Student: The target is a bacterial putative pterin-4-alpha-carbinolamine dehydratase, and the binder is an antibody Fv.

Target sequence: MAERDPLTAAEVRENLAHWEGWSGDTSRISKTYQLDYYTSIEVINEVAEVAQRLQHHPDIDIRWERLHFSMTTYTAGGVVTPLDFKLVAEIERIAAAHGATTAA

Starting design: VH: QVQLVQSGAEVKKPGASVKVSCKASGYTFTSFAIHWVRQAPGQGLEWMGYIKTRSGDAKYAQNFQDRVTMTRDTSISTAYMELSRLRSDDTAVYYCARDYFPYFESGMDYWGQGTTVTVSS VL: DIVMSQSPSSLSASVGDRVTITCKSSQSLFFRPLGENLLAWYQQKPGKSPKLLIYWASELESGVPDRFSGSGSGTDFTLTISSLQPEDFATYYCQQYKDGTTFGQGTKLEIK

Structure prediction before any mutation:
């Protein structure tokens, strides 16, 4: 399963450069969005559907108008894999469709 | 509803320029790049370039680099493609299309209805 | 830079047939950071805009009937229609998006 092969530090850094506001290292990546609370609930529901299809789920933390996603691949030993970035791509599409911005 | 609505058909003479507009609605315009793709009669799809709608930076296909300009006006959520020094073989339908993923070069999920440009002497 | 070749150029088939269309790229389309092949498939009917069917070589776009499927990796890719319907009469294009964007030349599917 190539999508669960650990990414190198260089690969993680290069990948993060494609996605505004995502940060982390080889162990975990994350982003916080600024988004209306009720719109955030819609985003969470859509992300959950994608996560179930991918069989890979982010950690989700919502605090008022801040929506935080964090992920790692526990089944690969708690490291970042292509599957984490596949989830990033889907989250970014969903968030953009709902008008989310990167939190300061 | 995501929608891309293009300007109407154009008839031009060789040597002229054409500017096609593409108005986006139903999503945050500055979150996705806009591609331009053309199709000559009876021919396949030909990518012309894309524009990053937030920055205005564009990337052009090599064979259009010296004749095409892509711009946008974020205040009215509209992208533009201008092709200069038109030739008869520029006769085609011109499409705008939205990137599938934000600013990660990808497939194109929403397409405009197309704008027919006819170049004849 | 990356050249895309489709085969066949045209194809005649009957309703209910299983149809395959192939696409070959001059370079691998596998993108290790996502674990995906950066290839899309489109359907275009006469006088209409192209419609996205499949992205990442095998992911079915929302609203696309499940008789459509994509497969392959690296340089060799296949679009399959498991049971051809009358509305599937169209031209099909593959597209790579790993390095710039290149379309295949198209495959015209005609109903016998």
């Amino acid at each position: 399963m190539a999508e669960r092969d650990p990414l190198t530090a260089a690969e993680v850094r290069e990948n993060l450069a494609h996605w505004e506001g995502w940060s982390g290292d080889t162990s975990r990546i994350s982003k916080t969005y600024q988004l209306d609370y009720y719109t955030s609930i819609e985003v969470i529901n859509e992300v959950a559907e994608v996560a179930q299809r991918l069989q890979h789920h982010p950690d989700i933390d919502i605090r008022w108008e801040r929506l935080h996603f964090s992920m790692t691949t526990y089944t690969a030993g708690g490291v970042v894999t292509p599957l984490d970035f596949k989830l990033v791509a889907e989250i970014e599409r969903i968030a953009a469709a709902h008008g989310a911005t990167t939190a300061a | 509803q995501v929608q891309l609505v293009q300007s109407g058909a154009e008839v031009k003479k060789p040597g002229a320029s054409v500017k096609v507009s593409c108005k986006a609605s139903g999503y945050t315009f500055t979150s996705f790049a806009i591609h331009w793709v053309r199709q000559a009669p009876g021919q396949g799809l030909e990518w012309m370039g894309y524009i990053k709608t937030r920055s205005g930076d564009a990337k052009y296909a090599q064979n259009f680099q010296d004749r095409v300009t892509m711009t946008r006006d974020t205040s009215i959520s509209t992208a533009y493609m201008e092709l200069s020094r038109l030739r008869s073989d520029d006769t085609a339908v011109y499409y705008c299309a939205r990137d599938y993923f934000p600013y990660f070069e990808s497939g194109m999920d929403y397409w405009g209805q197309g704008t027919t440009v006819t170049v004849s002497s | 830079d990356i050249v895309m070749s489709q085969s066949p150029s045209s194809l005649s088939a009957s309703v209910g047939d299983r149809v395959t269309i192939t696409c070959k790229s001059s370079q691998s389309l596998f993108f290790r950071p996502l674990g995906e092949n950066l290839l899309a498939w489109y359907q275009q009917k006469p006088g209409k805009s192209p419609k996205l069917l499949i992205y990442w070589a095998s992911e079915l776009e929302s609203g696309v009937p499940d008789r459509f499927s994509g497969s392959g990796s690296g340089t060799d890719f296949t679009l399959t229609i498991s049971s051809l319907q009358p509305e599937d009469f169209a031209t099909y294009y593959c597209q790579q998006y790993k390095d710039g964007t290149t379309f295949g030349q198209g495959t015209k599917l005609e109903i016998k």

How does the binder sit?

Tutor: All structures and changes in binding here are computed, with no measurement to confirm them. Binder residues carry H: or L: for the heavy or light chain, each numbered sequentially, and residues without a prefix are the target's.

The antibody covers a largely helical surface. In CDR-H3, H:Tyr100, H:Phe101 and H:Pro102 gather around Arg93, which forms a salt bridge with H:Asp109. CDR-L1 reaches Glu11, Asn15, Phe85 and Lys86, while L:Trp56 in CDR-L2 lies against Lys86, Ala89 and Glu90.

Student: With L:Tyr55→Lys, would the binder hold the target more firmly?

Tutor: No, far less firmly, by prediction. This framework tyrosine hydrogen-bonds to Glu90. Lysine might seem a natural partner for that acid, but the variant has no reliable modelled placement. The ring's shape may matter more than a complementary charge.

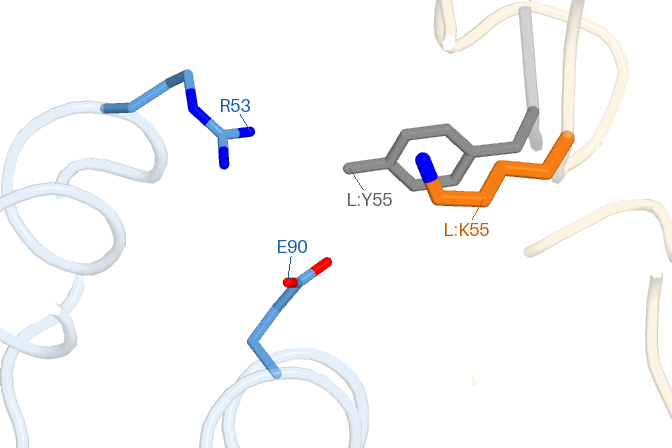
L:Tyr55→Lys near Arg53 and Glu90, with the old side chain gray, the new one orange and target residues blue. These views use one predicted model apiece and draw its polar contacts as dashes; only those that persist from model to model count as bonds in the text.

Student: Good or bad for binding: H:Pro102→Leu?

Tutor: Very bad, the prediction says. Proline rests against Glu92 and Arg93, whereas the leucine variant cannot be placed with confidence. Proline's compact ring restricts the backbone, so it may hold CDR-H3 in a shape that fits this helix.

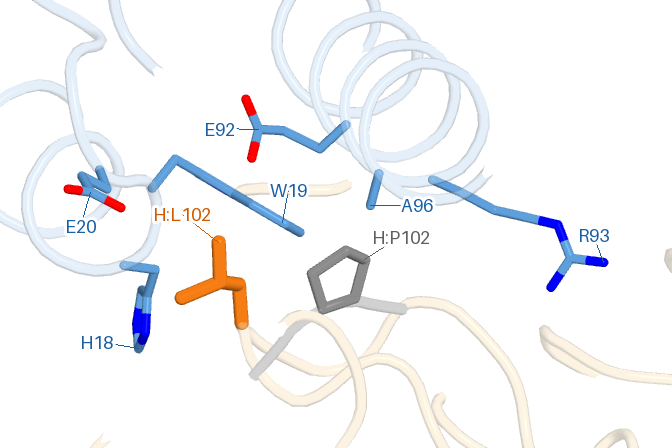
H:Pro102→Leu, overlaid on the earlier design's pose, near Glu92, Arg93 and Ala96.

Student: Is L:Pro33→Leu an upgrade over the running best, still the starting design?

Tutor: Yes, it's a predicted upgrade, and it becomes the running best. This CDR-L1 proline contacts only Asn15. Leucine keeps that contact and its backbone hydrogen bond, and also lies against Glu11 and Glu14. Even charged residues have carbon stems, and covering them probably explains the gain.

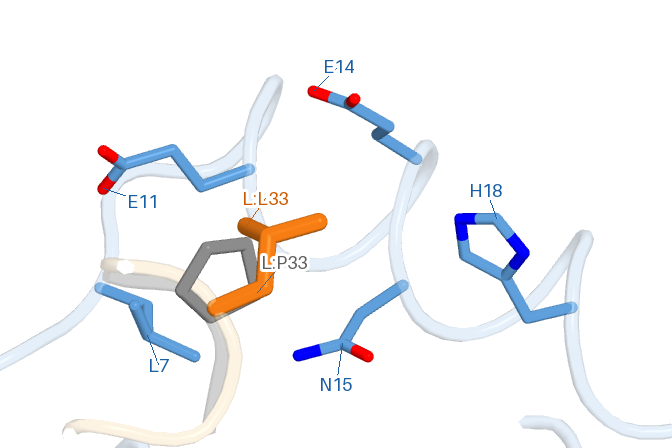
L:Pro33→Leu beside Glu11, Glu14 and Asn15.

Student: Explain briefly how L:Thr101→Ser changes binding.

Tutor: It leaves predicted binding about as is, and isn't kept. Neither residue makes a lasting target contact from this CDR-L3 position, so removing a methyl group plausibly matters little.

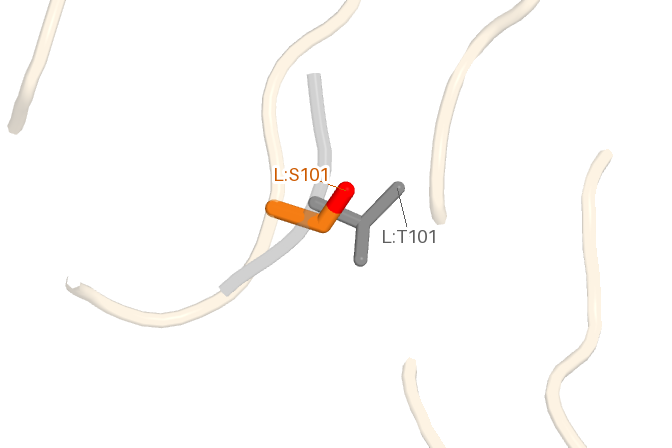
L:Thr101→Ser, with no target residue close enough to be drawn.

Student: Would H:Phe104→Ile give a firmer hold?

Tutor: No, the computed hold is about as firm as before, so phenylalanine stays. Both side chains nestle against His18 and Trp19, suggesting that this CDR-H3 position needs no aromatic ring. Neighboring H:Tyr103 gains contact with Trp19 and a hydrogen bond to Glu20, without a net benefit.

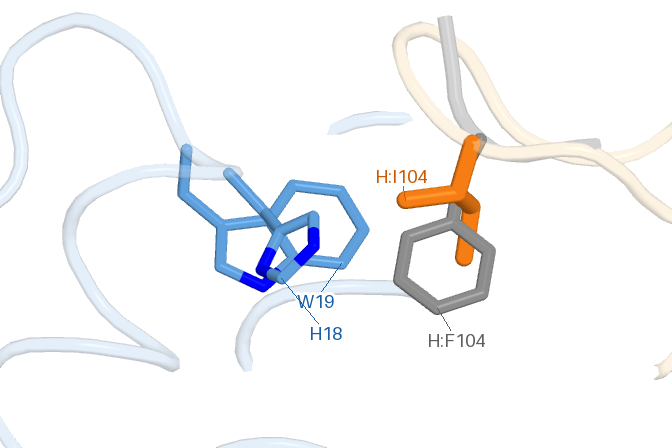
H:Phe104→Ile beside His18 and Trp19.

Student: Is L:Arg32→Tyr good or bad for binding?

Tutor: Bad, as modelled. This CDR-L1 arginine forms a salt bridge with Glu11 and a hydrogen bond to the backbone of Pro6. Tyrosine still leans on Glu11 and finds a hydrogen bond to Glu14, but that apparently cannot replace arginine's bonds on this acidic patch.

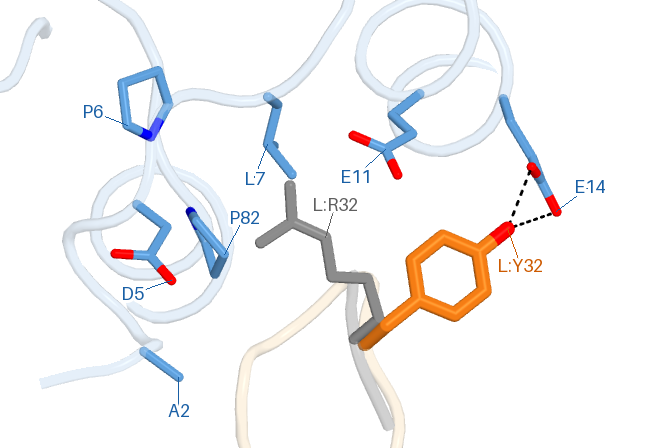
L:Arg32→Tyr among Pro6, Glu11 and Glu14.

Student: Does H:Phe32→Ile improve on the running best?

Tutor: No, it's a predicted downgrade. From CDR-H1, phenylalanine covers Ala96 and Ala97, while isoleucine keeps no steady contact. The shorter, branched side chain probably cannot reach those small nonpolar residues, and new contacts between H:Tyr103 and Glu20 don't make up the loss.

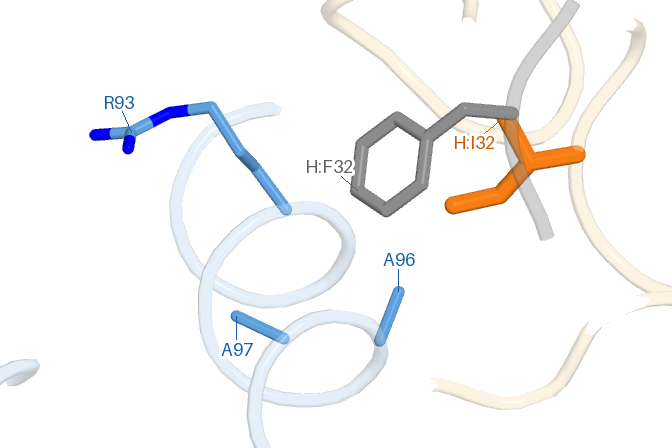
H:Phe32→Ile near Arg93, Ala96 and Ala97.

Student: What does L:Leu34→Glu do to binding?

Tutor: It erodes predicted binding. Leucine, in CDR-L1, sits against Phe85 and Lys86. Glutamate retains only Phe85 and forms no salt bridge with the lysine. It likely pays for placing a charge against a hydrophobic ring without a partner.

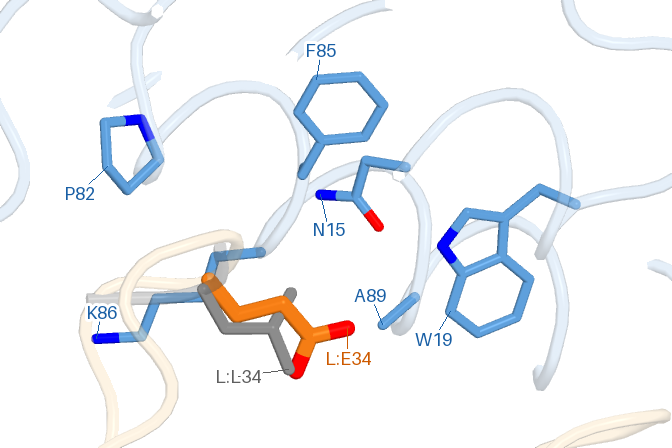
L:Leu34→Glu beside Phe85 and Lys86.

Student: With H:Ser31→Glu, H:Tyr100→Arg and H:Phe104→Lys together, would the binder hold on more firmly?

Tutor: No, it is expected to hold less firmly. H:Glu31 touches Ala96 as serine does. H:Arg100 stays against Arg93 and gains a salt bridge to Glu90, but brings positive charge close to Arg53 and Arg93. H:Lys104 gives up His18 and Trp19, though H:Tyr103 picks up His18. The bridge from H:Arg54 to Glu20 and the H:Pro102 contacts also vanish. Repulsion may contribute, but no single mutation can be blamed.

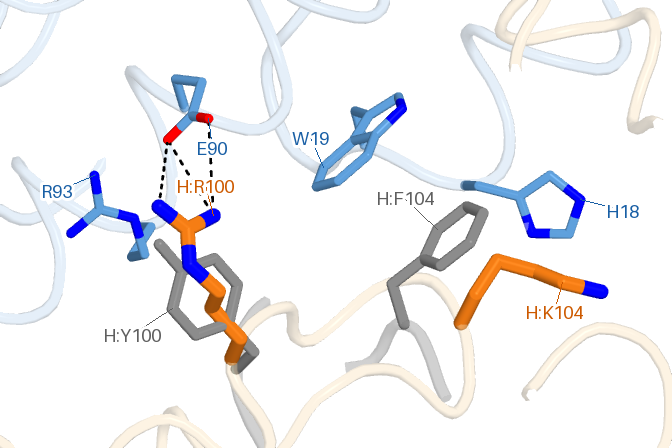
H:Tyr100→Arg and H:Phe104→Lys with His18, Trp19, Glu90 and Arg93.

Student: Good or bad: H:Tyr100→Asp?

Tutor: Bad for predicted binding, by a wide margin. Tyrosine lies against Arg93, and with aspartate no trustworthy pose emerges. An acid might be expected to suit arginine, but aspartate offers little packing surface and could be repelled by nearby Glu90.

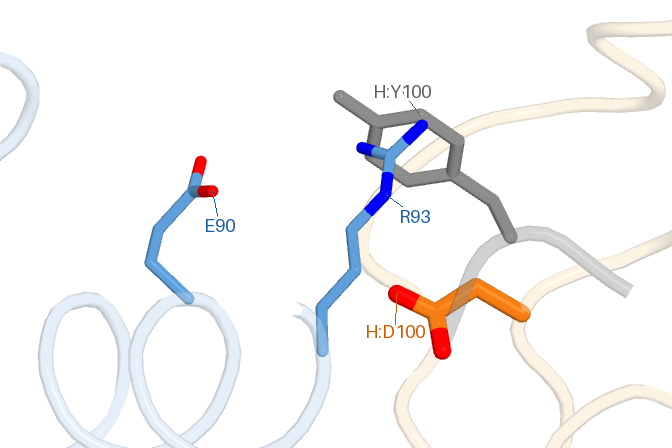
H:Tyr100→Asp near Glu90 and Arg93.

Student: Is H:Pro102→Gly an upgrade?

Tutor: No, it's a computed downgrade. Glycine loses proline's contacts with Glu92 and Arg93 and probably loosens the loop. Since both a larger and a smaller replacement fare worse, proline's particular shape seems to be what counts.

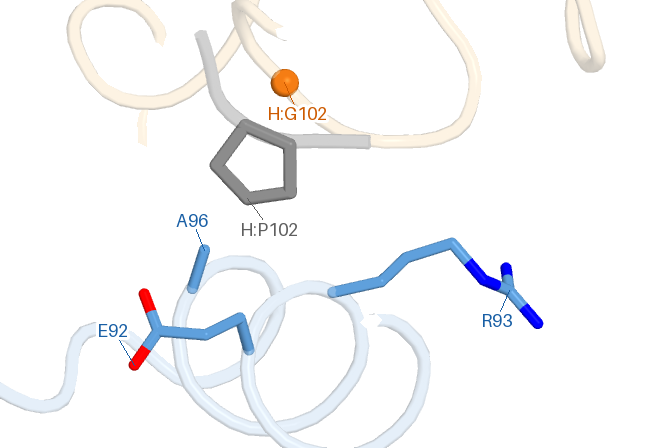
H:Pro102→Gly near Glu92, Arg93 and Ala96.

Student: How does H:Phe104→Leu change binding?

Tutor: Predicted binding stays about the same, and the running best is unchanged. Leucine doesn't maintain phenylalanine's contacts with His18 and Trp19. Isoleucine keeps them with much the same outcome, so they appear to contribute little.

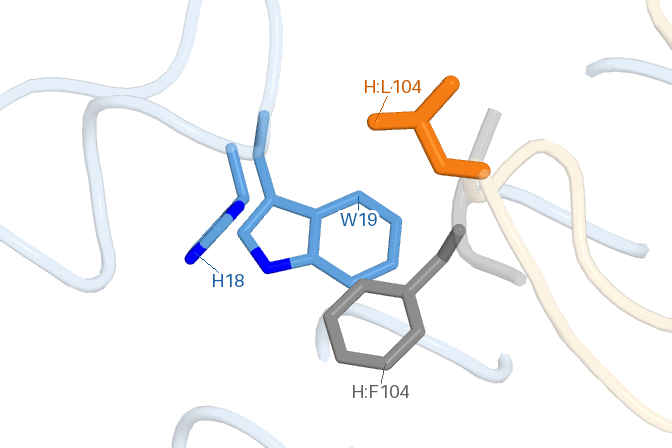
H:Phe104→Leu with His18 and Trp19.

Student: Would combining H:Tyr100→Trp, L:Arg32→Trp and L:Glu36→Trp tighten the hold?

Tutor: No, the modelled hold is far weaker. H:Trp100 still meets Arg93, but L:Trp32 loses arginine's bonds to Pro6 and Glu11. L:Trp36 lies against Trp19, Lys86 and Ala89, without glutamate's salt bridge to Lys86. The binder shifts: H:Thr28 gains hydrogen bonds to the backbone of Ala97 and Gly99, while H:Arg54 leaves Glu20, H:Phe101 leaves Glu90 and H:Pro102 leaves Glu92. Bulk seems a poor substitute for paired charges, though this trial cannot separate the mutations.

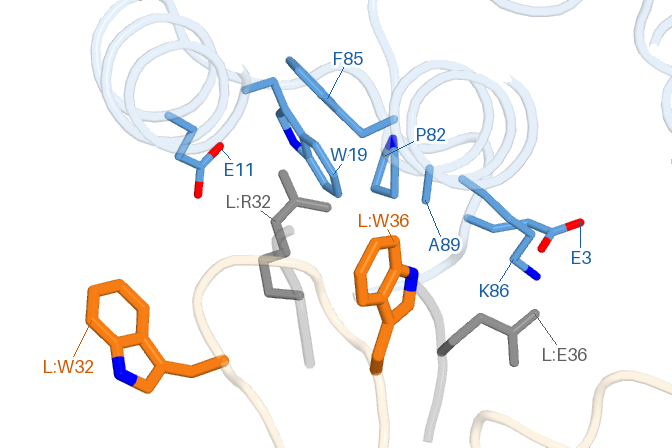
L:Glu36→Trp and L:Arg32→Trp with Glu11, Trp19, Lys86 and Ala89.

Student: Is H:Thr28→Gln good or bad for binding?

Tutor: Neither, by prediction, so it isn't carried forward. In the running best, this CDR-H1 threonine only grazes Ala96 and Gly99, and glutamine merely brushes Ala100. There seems to be little at stake for either at this edge of the interface.

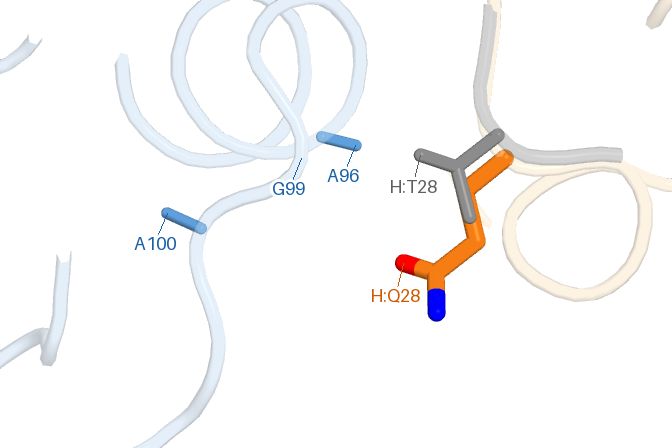
H:Thr28→Gln near Ala96, Gly99 and Ala100.

Student: Are H:Ser31→Thr, H:Pro102→Leu and H:Phe104→Tyr together an upgrade?

Tutor: No, they're a large predicted downgrade. The original residues touch Ala96, Glu92, Arg93, His18 and Trp19 between them, but the variant's pose is too uncertain for comparison. H:Pro102→Leu is very damaging alone, making it the likeliest cause, and the effects of the others remain unknown.

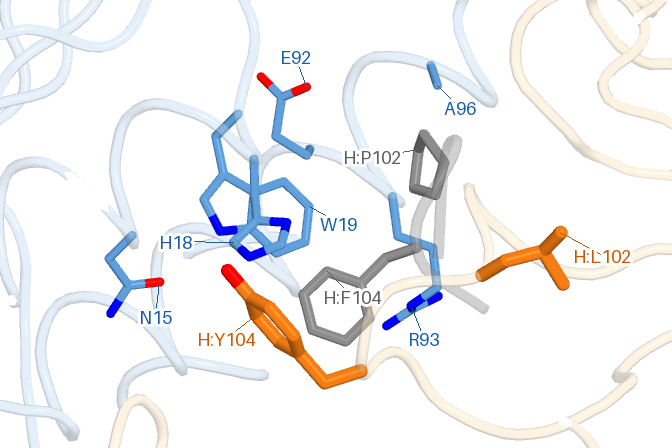
H:Pro102→Leu and H:Phe104→Tyr, overlaid on the earlier design's pose, near His18, Trp19, Glu92 and Arg93.

Student: How does L:Phe30→Val affect binding?

Tutor: It erodes computed binding. This CDR-L1 phenylalanine only skims Ala2, and valine has no persistent contact. So small a difference doesn't explain the result. The ring might support the loop's shape, but that is conjecture.

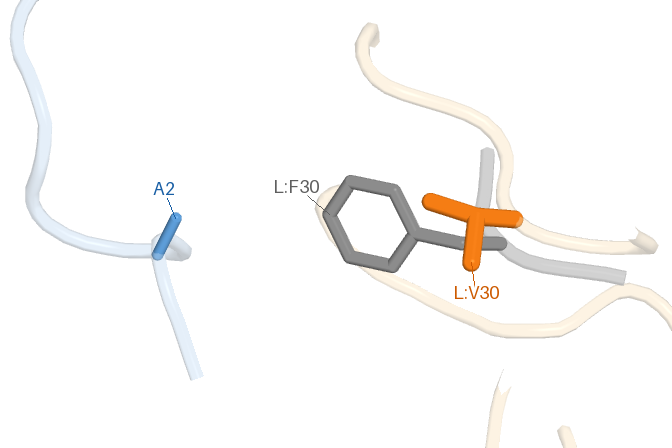
L:Phe30→Val near Ala2.

Student: With H:Tyr100→Leu, would the binder grip more firmly?

Tutor: Yes, more firmly in the prediction, and it joins L:Pro33→Leu in the running best. Leucine rests on Arg93 as tyrosine does. Meanwhile H:Tyr103 gains packing and a hydrogen bond with Glu20, although H:Arg98 comes near the like-charged Arg93. A smaller nonpolar side chain may let the loop settle better. The Glu20 bond also appears in variants that don't improve, so it isn't a full explanation.

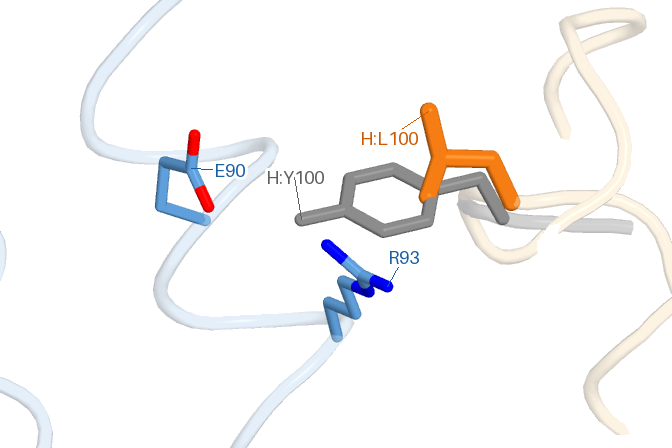
H:Tyr100→Leu beside Glu90 and Arg93.

Student: Good or bad for binding: H:Arg54→Lys, L:Phe31→Tyr and L:Gly35→Ala together?

Tutor: Good, as predicted, and all are kept. In CDR-H2, lysine preserves the salt bridge to Glu20. In CDR-L1, L:Phe31 has no stable target contact, whereas tyrosine, with its added hydroxyl, hydrogen-bonds to His18. L:Gly35 hardly reaches Glu3 and Pro82, while alanine fits against both and Ala2, though L:Phe30 loses touch with Ala2. The small additions plausibly fill gaps, but no mutation can be credited individually.

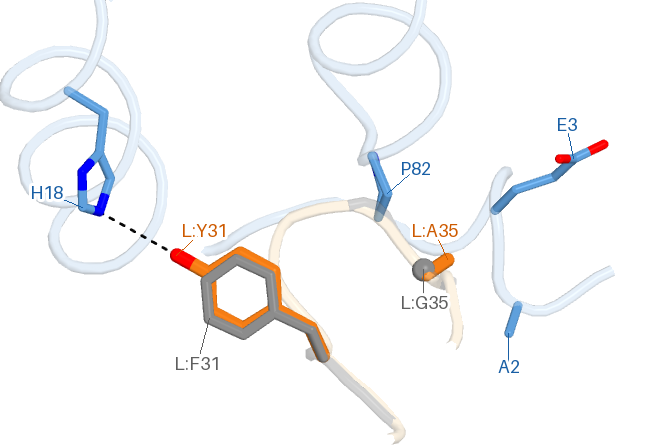
L:Gly35→Ala and L:Phe31→Tyr with Ala2, Glu3, His18 and Pro82.

Student: Which design is best overall?

Tutor: The one carrying H:Arg54→Lys, H:Tyr100→Leu, L:Phe31→Tyr, L:Pro33→Leu and L:Gly35→Ala. It is predicted to bind far better than the start, and its interface is modelled with confidence.

Final design: VH: QVQLVQSGAEVKKPGASVKVSCKASGYTFTSFAIHWVRQAPGQGLEWMGYIKTKSGDAKYAQNFQDRVTMTRDTSISTAYMELSRLRSDDTAVYYCARDLFPYFESGMDYWGQGTTVTVSS VL: DIVMSQSPSSLSASVGDRVTITCKSSQSLFYRLLAENLLAWYQQKPGKSPKLLIYWASELESGVPDRFSGSGSGTDFTLTISSLQPEDFATYYCQQYKDGTTFGQGTKLEIK

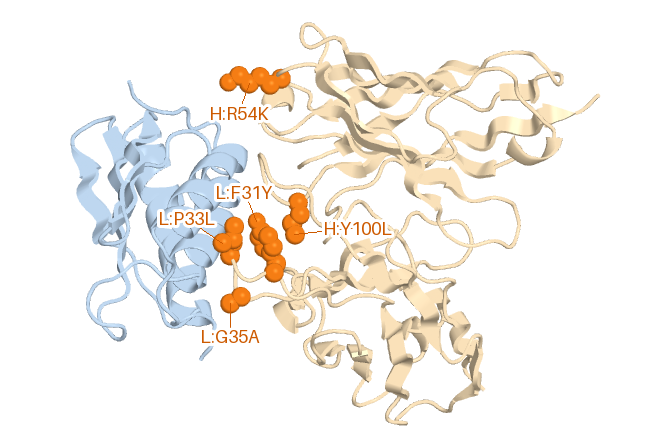
The whole final complex, with the target pale blue, the binder pale orange and side chains that differ from the start as orange spheres.

Student: So what does this target want from a binder?

Tutor: Along the helix bearing Glu90, Arg93 and Ala96, the predictions favor well-fitted, uncharged side chains: a moderately sized H:Leu100, a rigid H:Pro102, an aromatic H:Phe32 and a hydrogen-bonding L:Tyr55. H:Phe101, L:Trp56 and the acidic H:Asp109 also meet that helix, though no trial tests them.

In CDR-L1, they favor a positive L:Arg32 facing Glu11, hydrophobic L:Leu33 and L:Leu34, and the ring of L:Phe30. L:Tyr31, L:Ala35 and H:Lys54 are favored as a group, with a positive charge still facing Glu20. H:Phe104, H:Thr28 and L:Thr101 tolerate the single mutations tried.

The predictions argue against putting charges in place of packing residues, even with an opposite charge nearby, against trading salt bridges for aromatic bulk, and against replacing the CDR-H3 proline.